# A helical minibinder against calmodulin-like protein 4

The starting design was a 71-residue minibinder that laid two helices against calmodulin-like protein 4. Nothing here was measured: every structure and every effect on binding was computed.

Target sequence: MAKFLSQDQINEFKECFSLYDKKQKGKIKASDLMAVMRCLGASPTPGEVQRHLHLHRIDKNAELDFSTFLNIMYRQMKQEEPESEILTALSMIDRQKRGVITVSELKAKLTRLGEKLSEEEVDDLLKEAKVGPNGTIKYEEFVHTICLPAVDY

Starting binder: MSKEEKKKELEEKLEASLLARKIVKAMIKNQEKNGIEGSSEKKKKWYQFLKSLSKRLRKRIAELLQELKEQ

The predicted pose of the binder on its target:
């Protein structure tokens, strides 16, 4: 499994794992697994985390080493579908489930609640995704645009 | 600010940062599928910007997760 990860990915995984391996023992607590996975951009549910621990025979109060963490991350990443995950997150903004959100709502989410993105940086991201500066976003189309290979129809 | 209000604020920030990073990573993956080597200098600079932004967001997510653990 480590053979299918780039060196950059392995370095990133080590960096985040090390944040939770404060004694530098080469192990993290099972109770920290979900947080480390989220730090690396995975979106495991609590049930998925429990399933990973069960498959590797790791008790809730035990620890896991980096090699086991790599296997878990690889399996989790292979089952995740980014398009679906982004759609789900955007649909949570759309409380009435109308299939749209405003540009203003998305910008507010990304700049004021989320993080070290300036309004200019968000505007640049939206422009690249072919979203106008005002109005509404049909977020299913938005996600398709950012996830779609340019020539594969 | 109460402990519960602080935790809710941190969770909202984390949710937003995770969403932002997923969007940025999807854009990076899309550009990698389209090929970088033949791209204009403008597109190459945009790609490097996206990569840098993804790293900034990862660091922020790690900070937020640590703050939540301390709550």
């Amino acid at each position: 499994m480590a053979k299918f990860l780039s060196q950059d990915q392995i370095n990133e995984f080590k960096e985040c794992f090390s944040l939770y391996d404060k004694k530098q023992k080469g192990k993290i607590k099972a109770s920290d697994l979900m947080a480390v996975m989220r730090c690396l951009g995975a979106s495991p549910t609590p049930g998925e985390v429990q399933r990973h621990l069960h498959l590797h025979r790791i008790d809730k109060n035990a620890e896991l080493d980096f090699s086991t963490f790599l296997n878990i991350m690889y399996r989790q990443m292979k089952q995740e579908e980014p398009e679906s995950e982004i759609l789900t997150a955007l649909s949570m903004i759309d409380r009435q489930k109308r299939g749209v959100i405003t540009v203003s709502e998305l910008k507010a989410k990304l700049t004021r609640l989320g993080e070290k993105l300036s309004e200019e940086e968000v505007d640049d991201l939206l422009k690249e995704a072919k979203v106008g500066p005002n109005g509404t976003i049909k977020y299913e189309e938005f996600v398709h645009t950012i996830c779609l290979p340019a020539v594969d129809y | 600010m109460s402990k519960e209000e602080k935790k809710k604020e941190l969770e909202e920030k984390l949710e937003a940062s995770l969403l932002a990073r997923k969007i940025v990573k999807a854009m990076i993956k899309n550009q990698e599928k389209n090929g970088i080597e033949g791209s204009s200098e403008k597109k190459k600079k945009w790609y490097q910007f996206l990569k840098s932004l993804s790293k900034r967001l990862r660091k922020r997510i790690a900070e937020l997760l640590q703050e939540l653990k301390e709550q």

Helix 1 set L19, I23, V24 and M27 against hydrophobic target residues, while its K22 bonded to target G41, S43 and E85. Helix 2 placed W46, F49 and L53 along the target stretch from L117 to E128, and its R58 paired with target E12 and E15. This design was the first lead. Mutations below always refer to the binder, and each mutant was built on the current lead.

## Helix 1 and its neighbours

Checked in silico, L14Y+R21S+N30W looked like a downgrade. Binder Y14 gained a hydrogen bond to target R38, but S21 lost the arginine's salt bridge to target E12. Binder W30 rested on target T145 and I146, giving up the asparagine's backbone hydrogen bonds to I146 and L148. No mutation could be blamed individually, and none was kept.

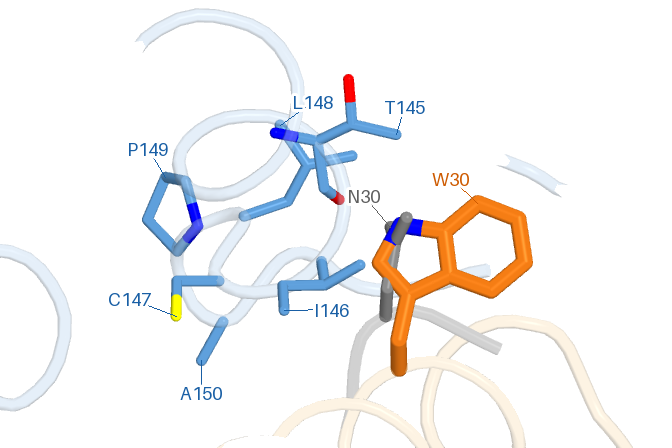
N30W near target T145, I146 and L148, with the old side chain gray, the new one orange and target residues blue. In every panel, a dashed line is a polar contact in that particular model; the text goes by what most predictions agree on, which may be fewer bonds.

Variant L18F+F49Y+L57G had a predicted affinity similar to the current lead's. Binder F18 lay against target R38 as the leucine had, Y49 traded packing on target E121 for packing and a hydrogen bond at D124, and position 57 made no lasting contact in either form. The starting design stayed on.

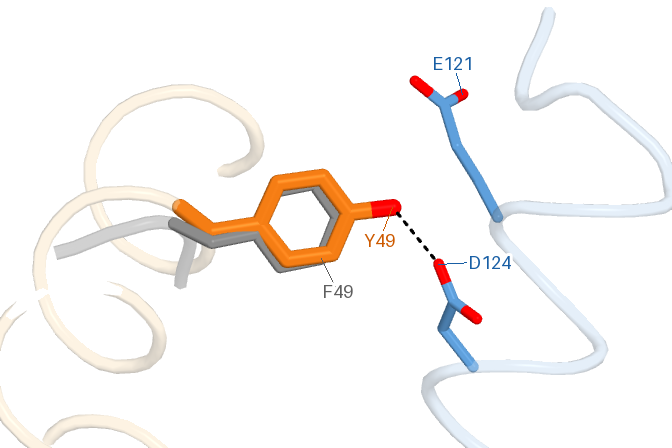
F49Y beside target E121 and D124.

Carrying E15I, the binder was predicted to bind less well than the current lead. The glutamate had formed a salt bridge with target K109, whereas isoleucine found no stable partner. A hydrophobic group left unburied may have suited this site poorly, and the mutation was dropped.

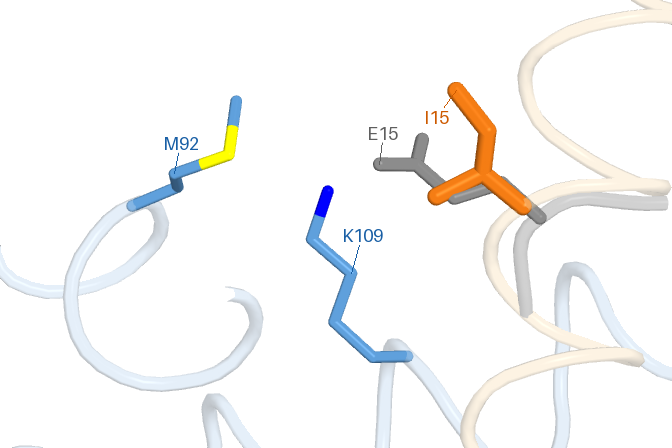
E15I with target M92 and K109.

The computed effect of R21L on binding was strongly favorable. The salt bridge to target E12 gave way to leucine packing against target G41, and binder R58 and I61 picked up contacts with target L40 and C39, respectively. Glycine leaves its backbone accessible, so an uncharged side chain resting there may have helped both helices settle. This mutant became the current lead.

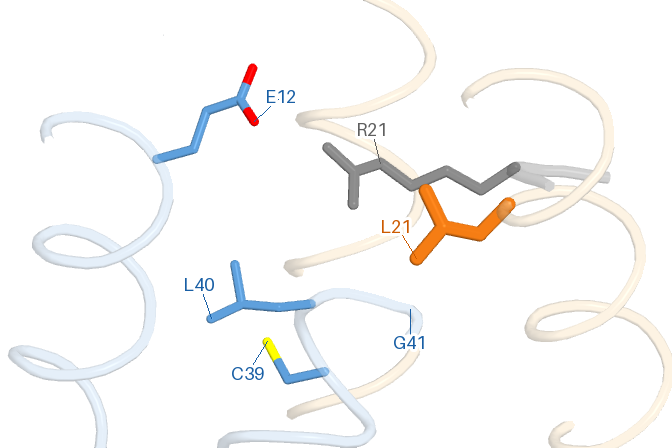
R21L with target E12, C39, L40 and G41.

## Charged and hydrophobic sites on both helices

Per the model, R58Y probably impaired recognition of the target. Arginine had formed salt bridges with target E12 and E15. Tyrosine hydrogen-bonded to target E15 and still packed against C16 and C39, but could not offset the acidic pair's charge, a likely reason for the decline. Arginine was retained.

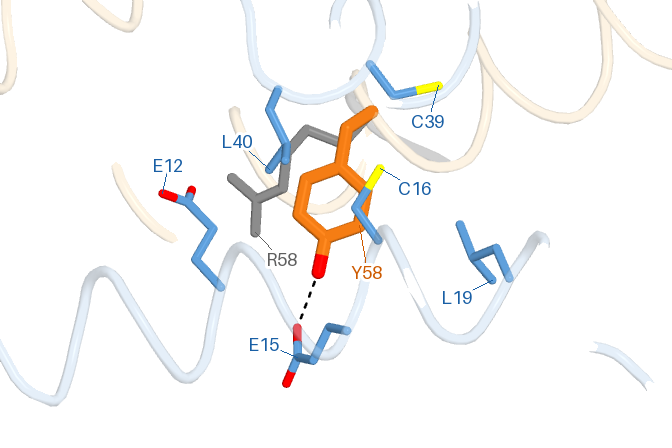
R58Y among target E12, E15, C16 and C39.

In silico, A20K looked like a wash. Alanine had only grazed target L110, while lysine bonded to its backbone and lay against L110 and L117. Meanwhile binder E15 and A16 lost contacts with target K109, perhaps cancelling the gain. The current lead stood.

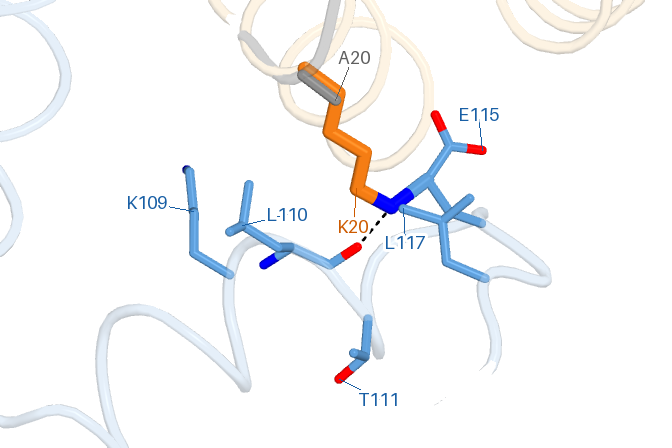
A20K near target K109, L110 and L117.

Variant M27K+K43D+L65Q matched the current lead fairly closely in modelled affinity. Binder K27 preserved methionine's packing on target L125 and I146 and added a salt bridge to E128, illustrating how lysine offers both a hydrocarbon stem and a charged tip. Binder Q65 hydrogen-bonded to target Y20 and the A35 backbone, while position 43 remained unengaged. None was carried forward.

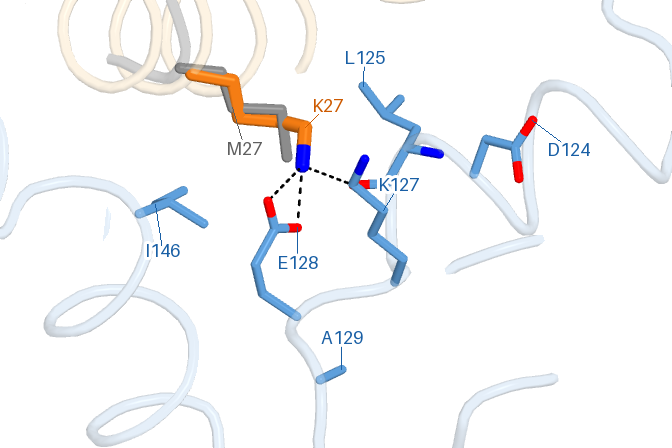
M27K with target L125, E128 and I146.

With R60Y, the binder was essentially unchanged in predicted binding. In the current lead, the arginine only brushed target G114 and E115. Tyrosine packed against target L113 and K116, but binder K13 lost its own contact with L113, suggesting an exchange with little net gain. The mutation was not adopted.

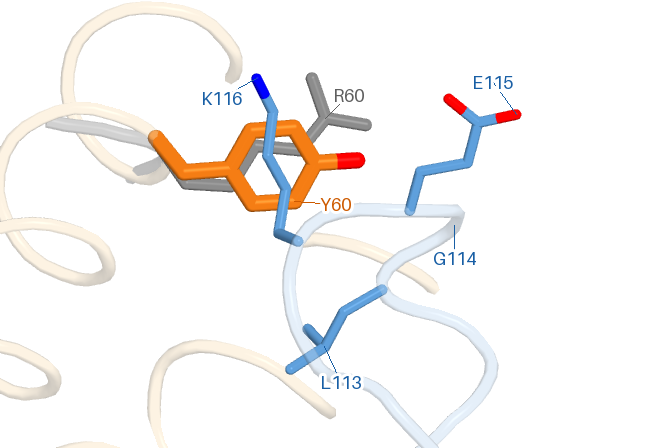
R60Y beside target L113, G114, E115 and K116.

The modelled effect of S17N+L21Q+W46Y on binding was favorable. Where serine had scarcely reached target G114, binder N17 packed against G114 and E115 and bonded to the E115 backbone. Binder Q21 swapped packing on target G41 for a hydrogen bond to the C39 backbone. Binder Y46 rested on target K127, leaving the tryptophan's contacts with D124, L125 and E128. Amides pair well with exposed backbone, which may explain the gain, although the credit could not be divided. All three mutations entered the current lead.

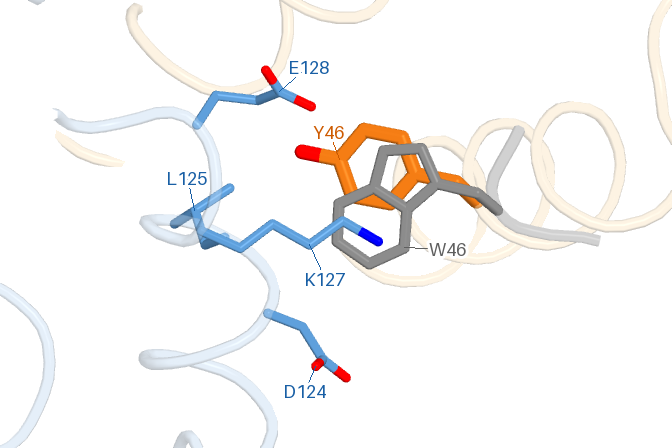
W46Y with target D124, L125, K127 and E128.

## Around target C39

According to the model, E15R+L50Y+I61K probably impaired recognition severely. Binder R15 lost the salt bridge to target K109, Y50 made fuller contact with target L125, and K61 stayed against target C39 while adding a backbone hydrogen bond. Positive charges placed near target K109 and R38 may have outweighed the new contacts, but no single cause was isolated. The mutant was discarded.

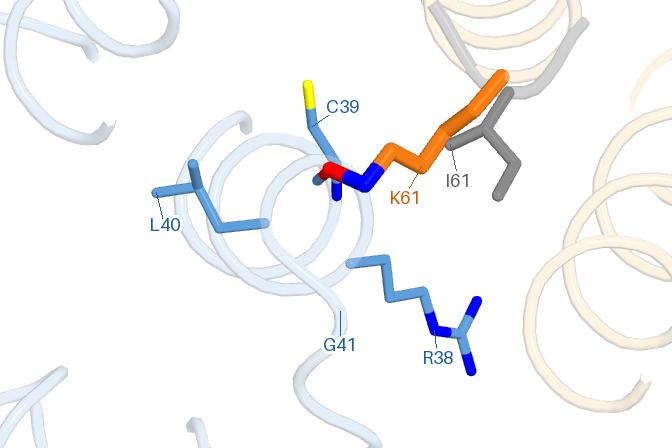
I61K near target R38, C39 and L40, with the old binder laid onto the new pose.

Checked computationally, L18Q+Q21K+L50H looked like a major downgrade. Binder Q18 replaced packing on target R38 with a hydrogen bond, and H50 bonded to target D124 where leucine had skimmed L125. Binder K21 left the target C39 backbone to pair with E12 and lie against L40 and G41. Polar groups must shed water to enter an interface, and these bonds perhaps failed to repay that cost. The current lead held.

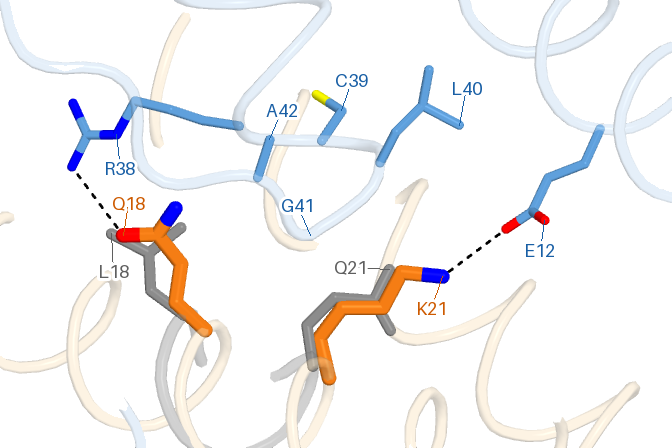
Q21K and L18Q with target E12, R38, C39 and G41.

Variant Q21N had lower predicted affinity than the current lead. Both amides bonded to the backbone of target C39, so the contacts did not explain the difference. Asparagine, one methylene shorter, may have made the bond with poorer geometry. Glutamine stayed.

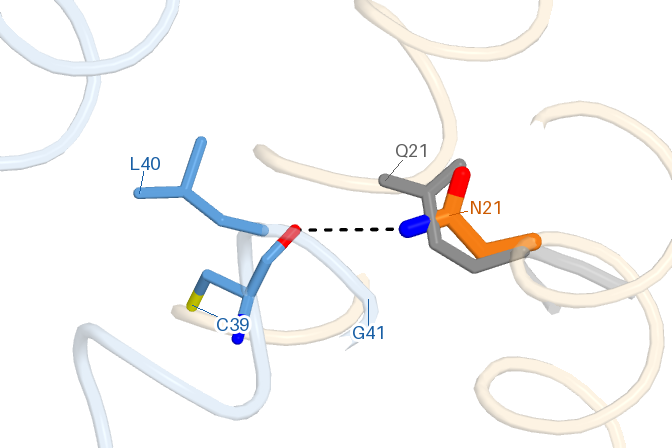
Q21N beside target C39, L40 and G41.

## Polar contacts along the helices

Carrying N17R, the binder was expected to bind about as well as the current lead. Arginine gave up the asparagine's contacts with target G114 and E115 and only lightly met R112 and L113. Those contacts therefore seemed dispensable, though N17 remained in the design.

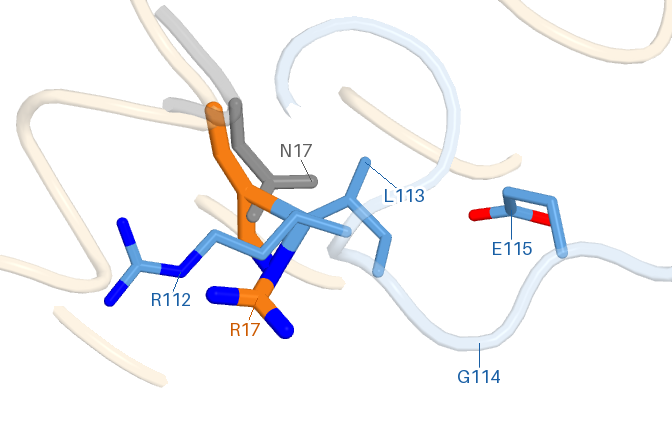
N17R with target R112, L113, G114 and E115.

The predicted effect of K51R on binding was neutral. Either side chain formed a salt bridge with target D8, and arginine's added packing there brought no evident benefit. Lysine was kept.

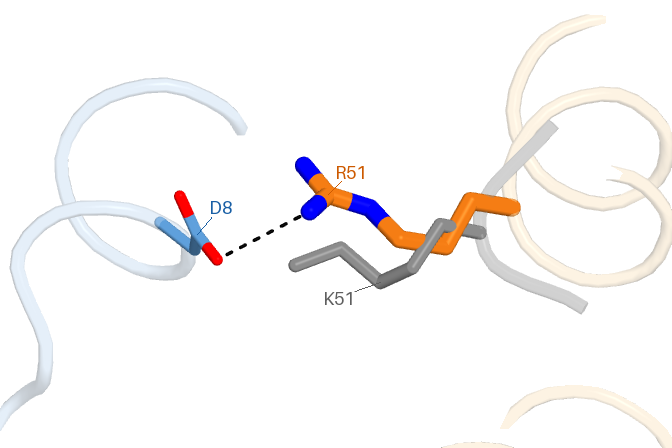
K51R beside target D8.

Per the model, E15Q probably left recognition intact. Glutamine lost the salt bridge to target K109 and merely grazed R38. Isoleucine had lost the same bridge in an earlier lead and fared worse, so polarity may have mattered more here than the charge pair. The current lead did not change.

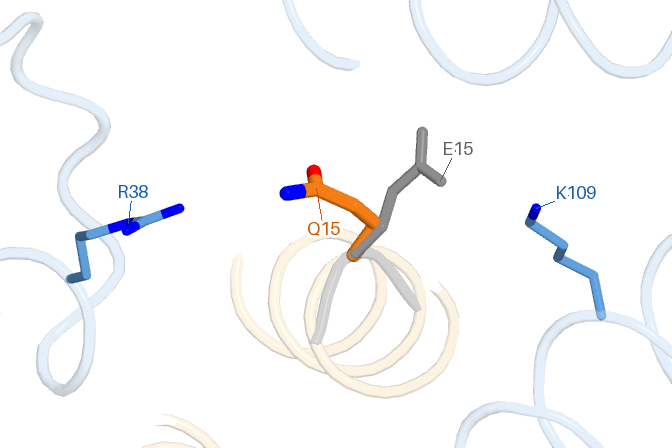
E15Q with target R38 and K109.

## Packing surfaces of the two helices

In silico, A16L+K25H+R58H looked like a steep downgrade. Binder L16 touched target K109 and L113 as alanine had. Binder H25 lost a salt bridge to target E12, and H58 lost bridges to target E12 and E15 while still packing nearby. Histidine is mostly uncharged at neutral pH, so lost charge pairing was a plausible cause, consistent with R58Y but not isolated here. The mutant was set aside.

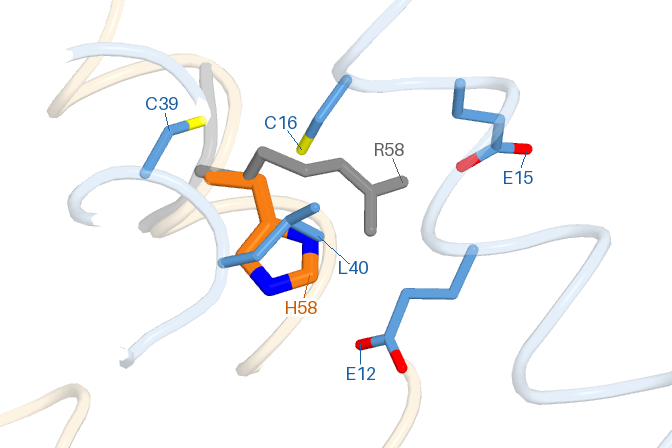
R58H among target E12, E15, C16 and C39.

Variant A26I+Y46R+A62Q fell below the current lead in computed affinity. Binder I26 turned alanine's glancing contacts into packing on target P82, I146 and C147. Binder R46 left target K127 for a salt bridge with E128, and Q62 touched target C39 as well as Y20. Elsewhere, binder M27 lost target F142. The contacts gave no clear explanation, and the mutations were not kept.

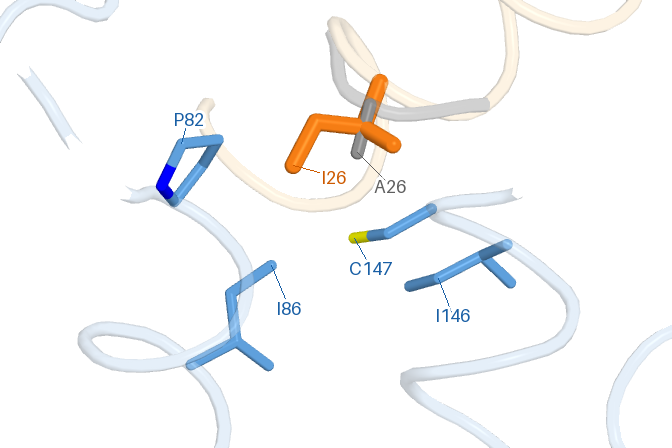
A26I with target P82, I86, I146 and C147.

Bearing I61D, the binder was greatly impaired in predicted binding. Aspartate gained a salt bridge to target R38 but lost isoleucine's packing on C39. Binder L18 also came off target R38, and binder Q21 lost its backbone bond to target C39. A short, charged side chain apparently unsettled a patch shared by both helices, so isoleucine stayed.

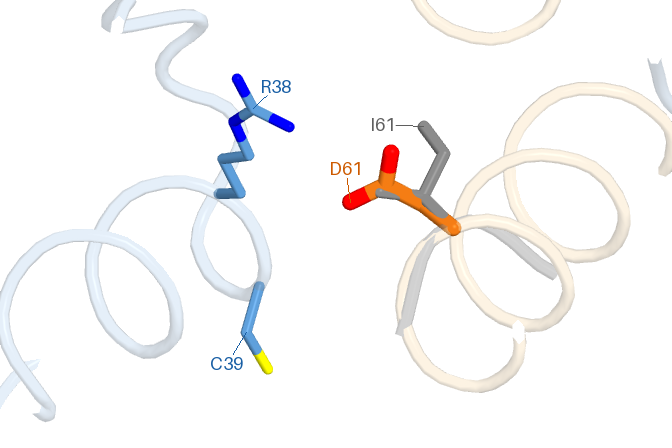
I61D beside target R38 and C39.

## The whole interface

The best design carried S17N+R21Q+W46Y relative to the start, with position 21 reached by way of leucine. It was predicted to bind far better than the starting design, and its interface was modelled with confidence.

Final binder: MSKEEKKKELEEKLEANLLAQKIVKAMIKNQEKNGIEGSSEKKKKYYQFLKSLSKRLRKRIAELLQELKEQ

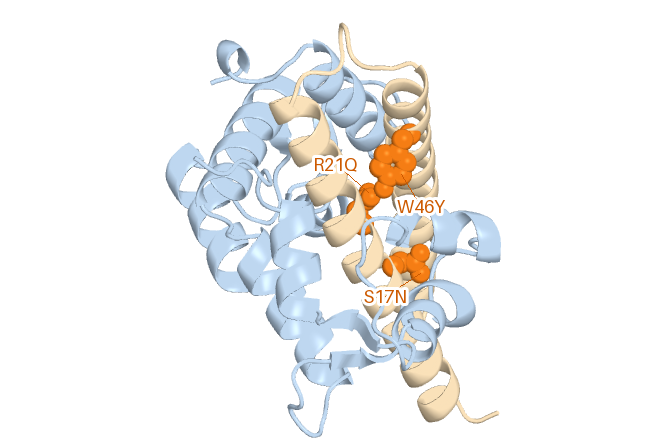
The final complex, with the target pale blue, the binder pale orange and the side chains that differ from the start as orange spheres.

The predictions favored a close fit to target C39 through G41, supplied by binder positions 21 and 61. At 21, leucine was far better than arginine, and glutamine was better than the shorter asparagine. At 61, hydrophobic isoleucine was much preferred to aspartate. They also favored positive charge facing target E12 and E15, especially arginine at binder position 58, and a polar glutamate or glutamine over isoleucine at binder position 15.

Binder L19, I23, V24 and L53 supplied packing and K22 a polar network, though none was varied. Positions 17, 20, 51 and 60 tolerated the substitutions tried. The predictions argued against a charge at 21 or 61, against removing the charge at 58, and against trading established packing near target C39 for a new salt bridge.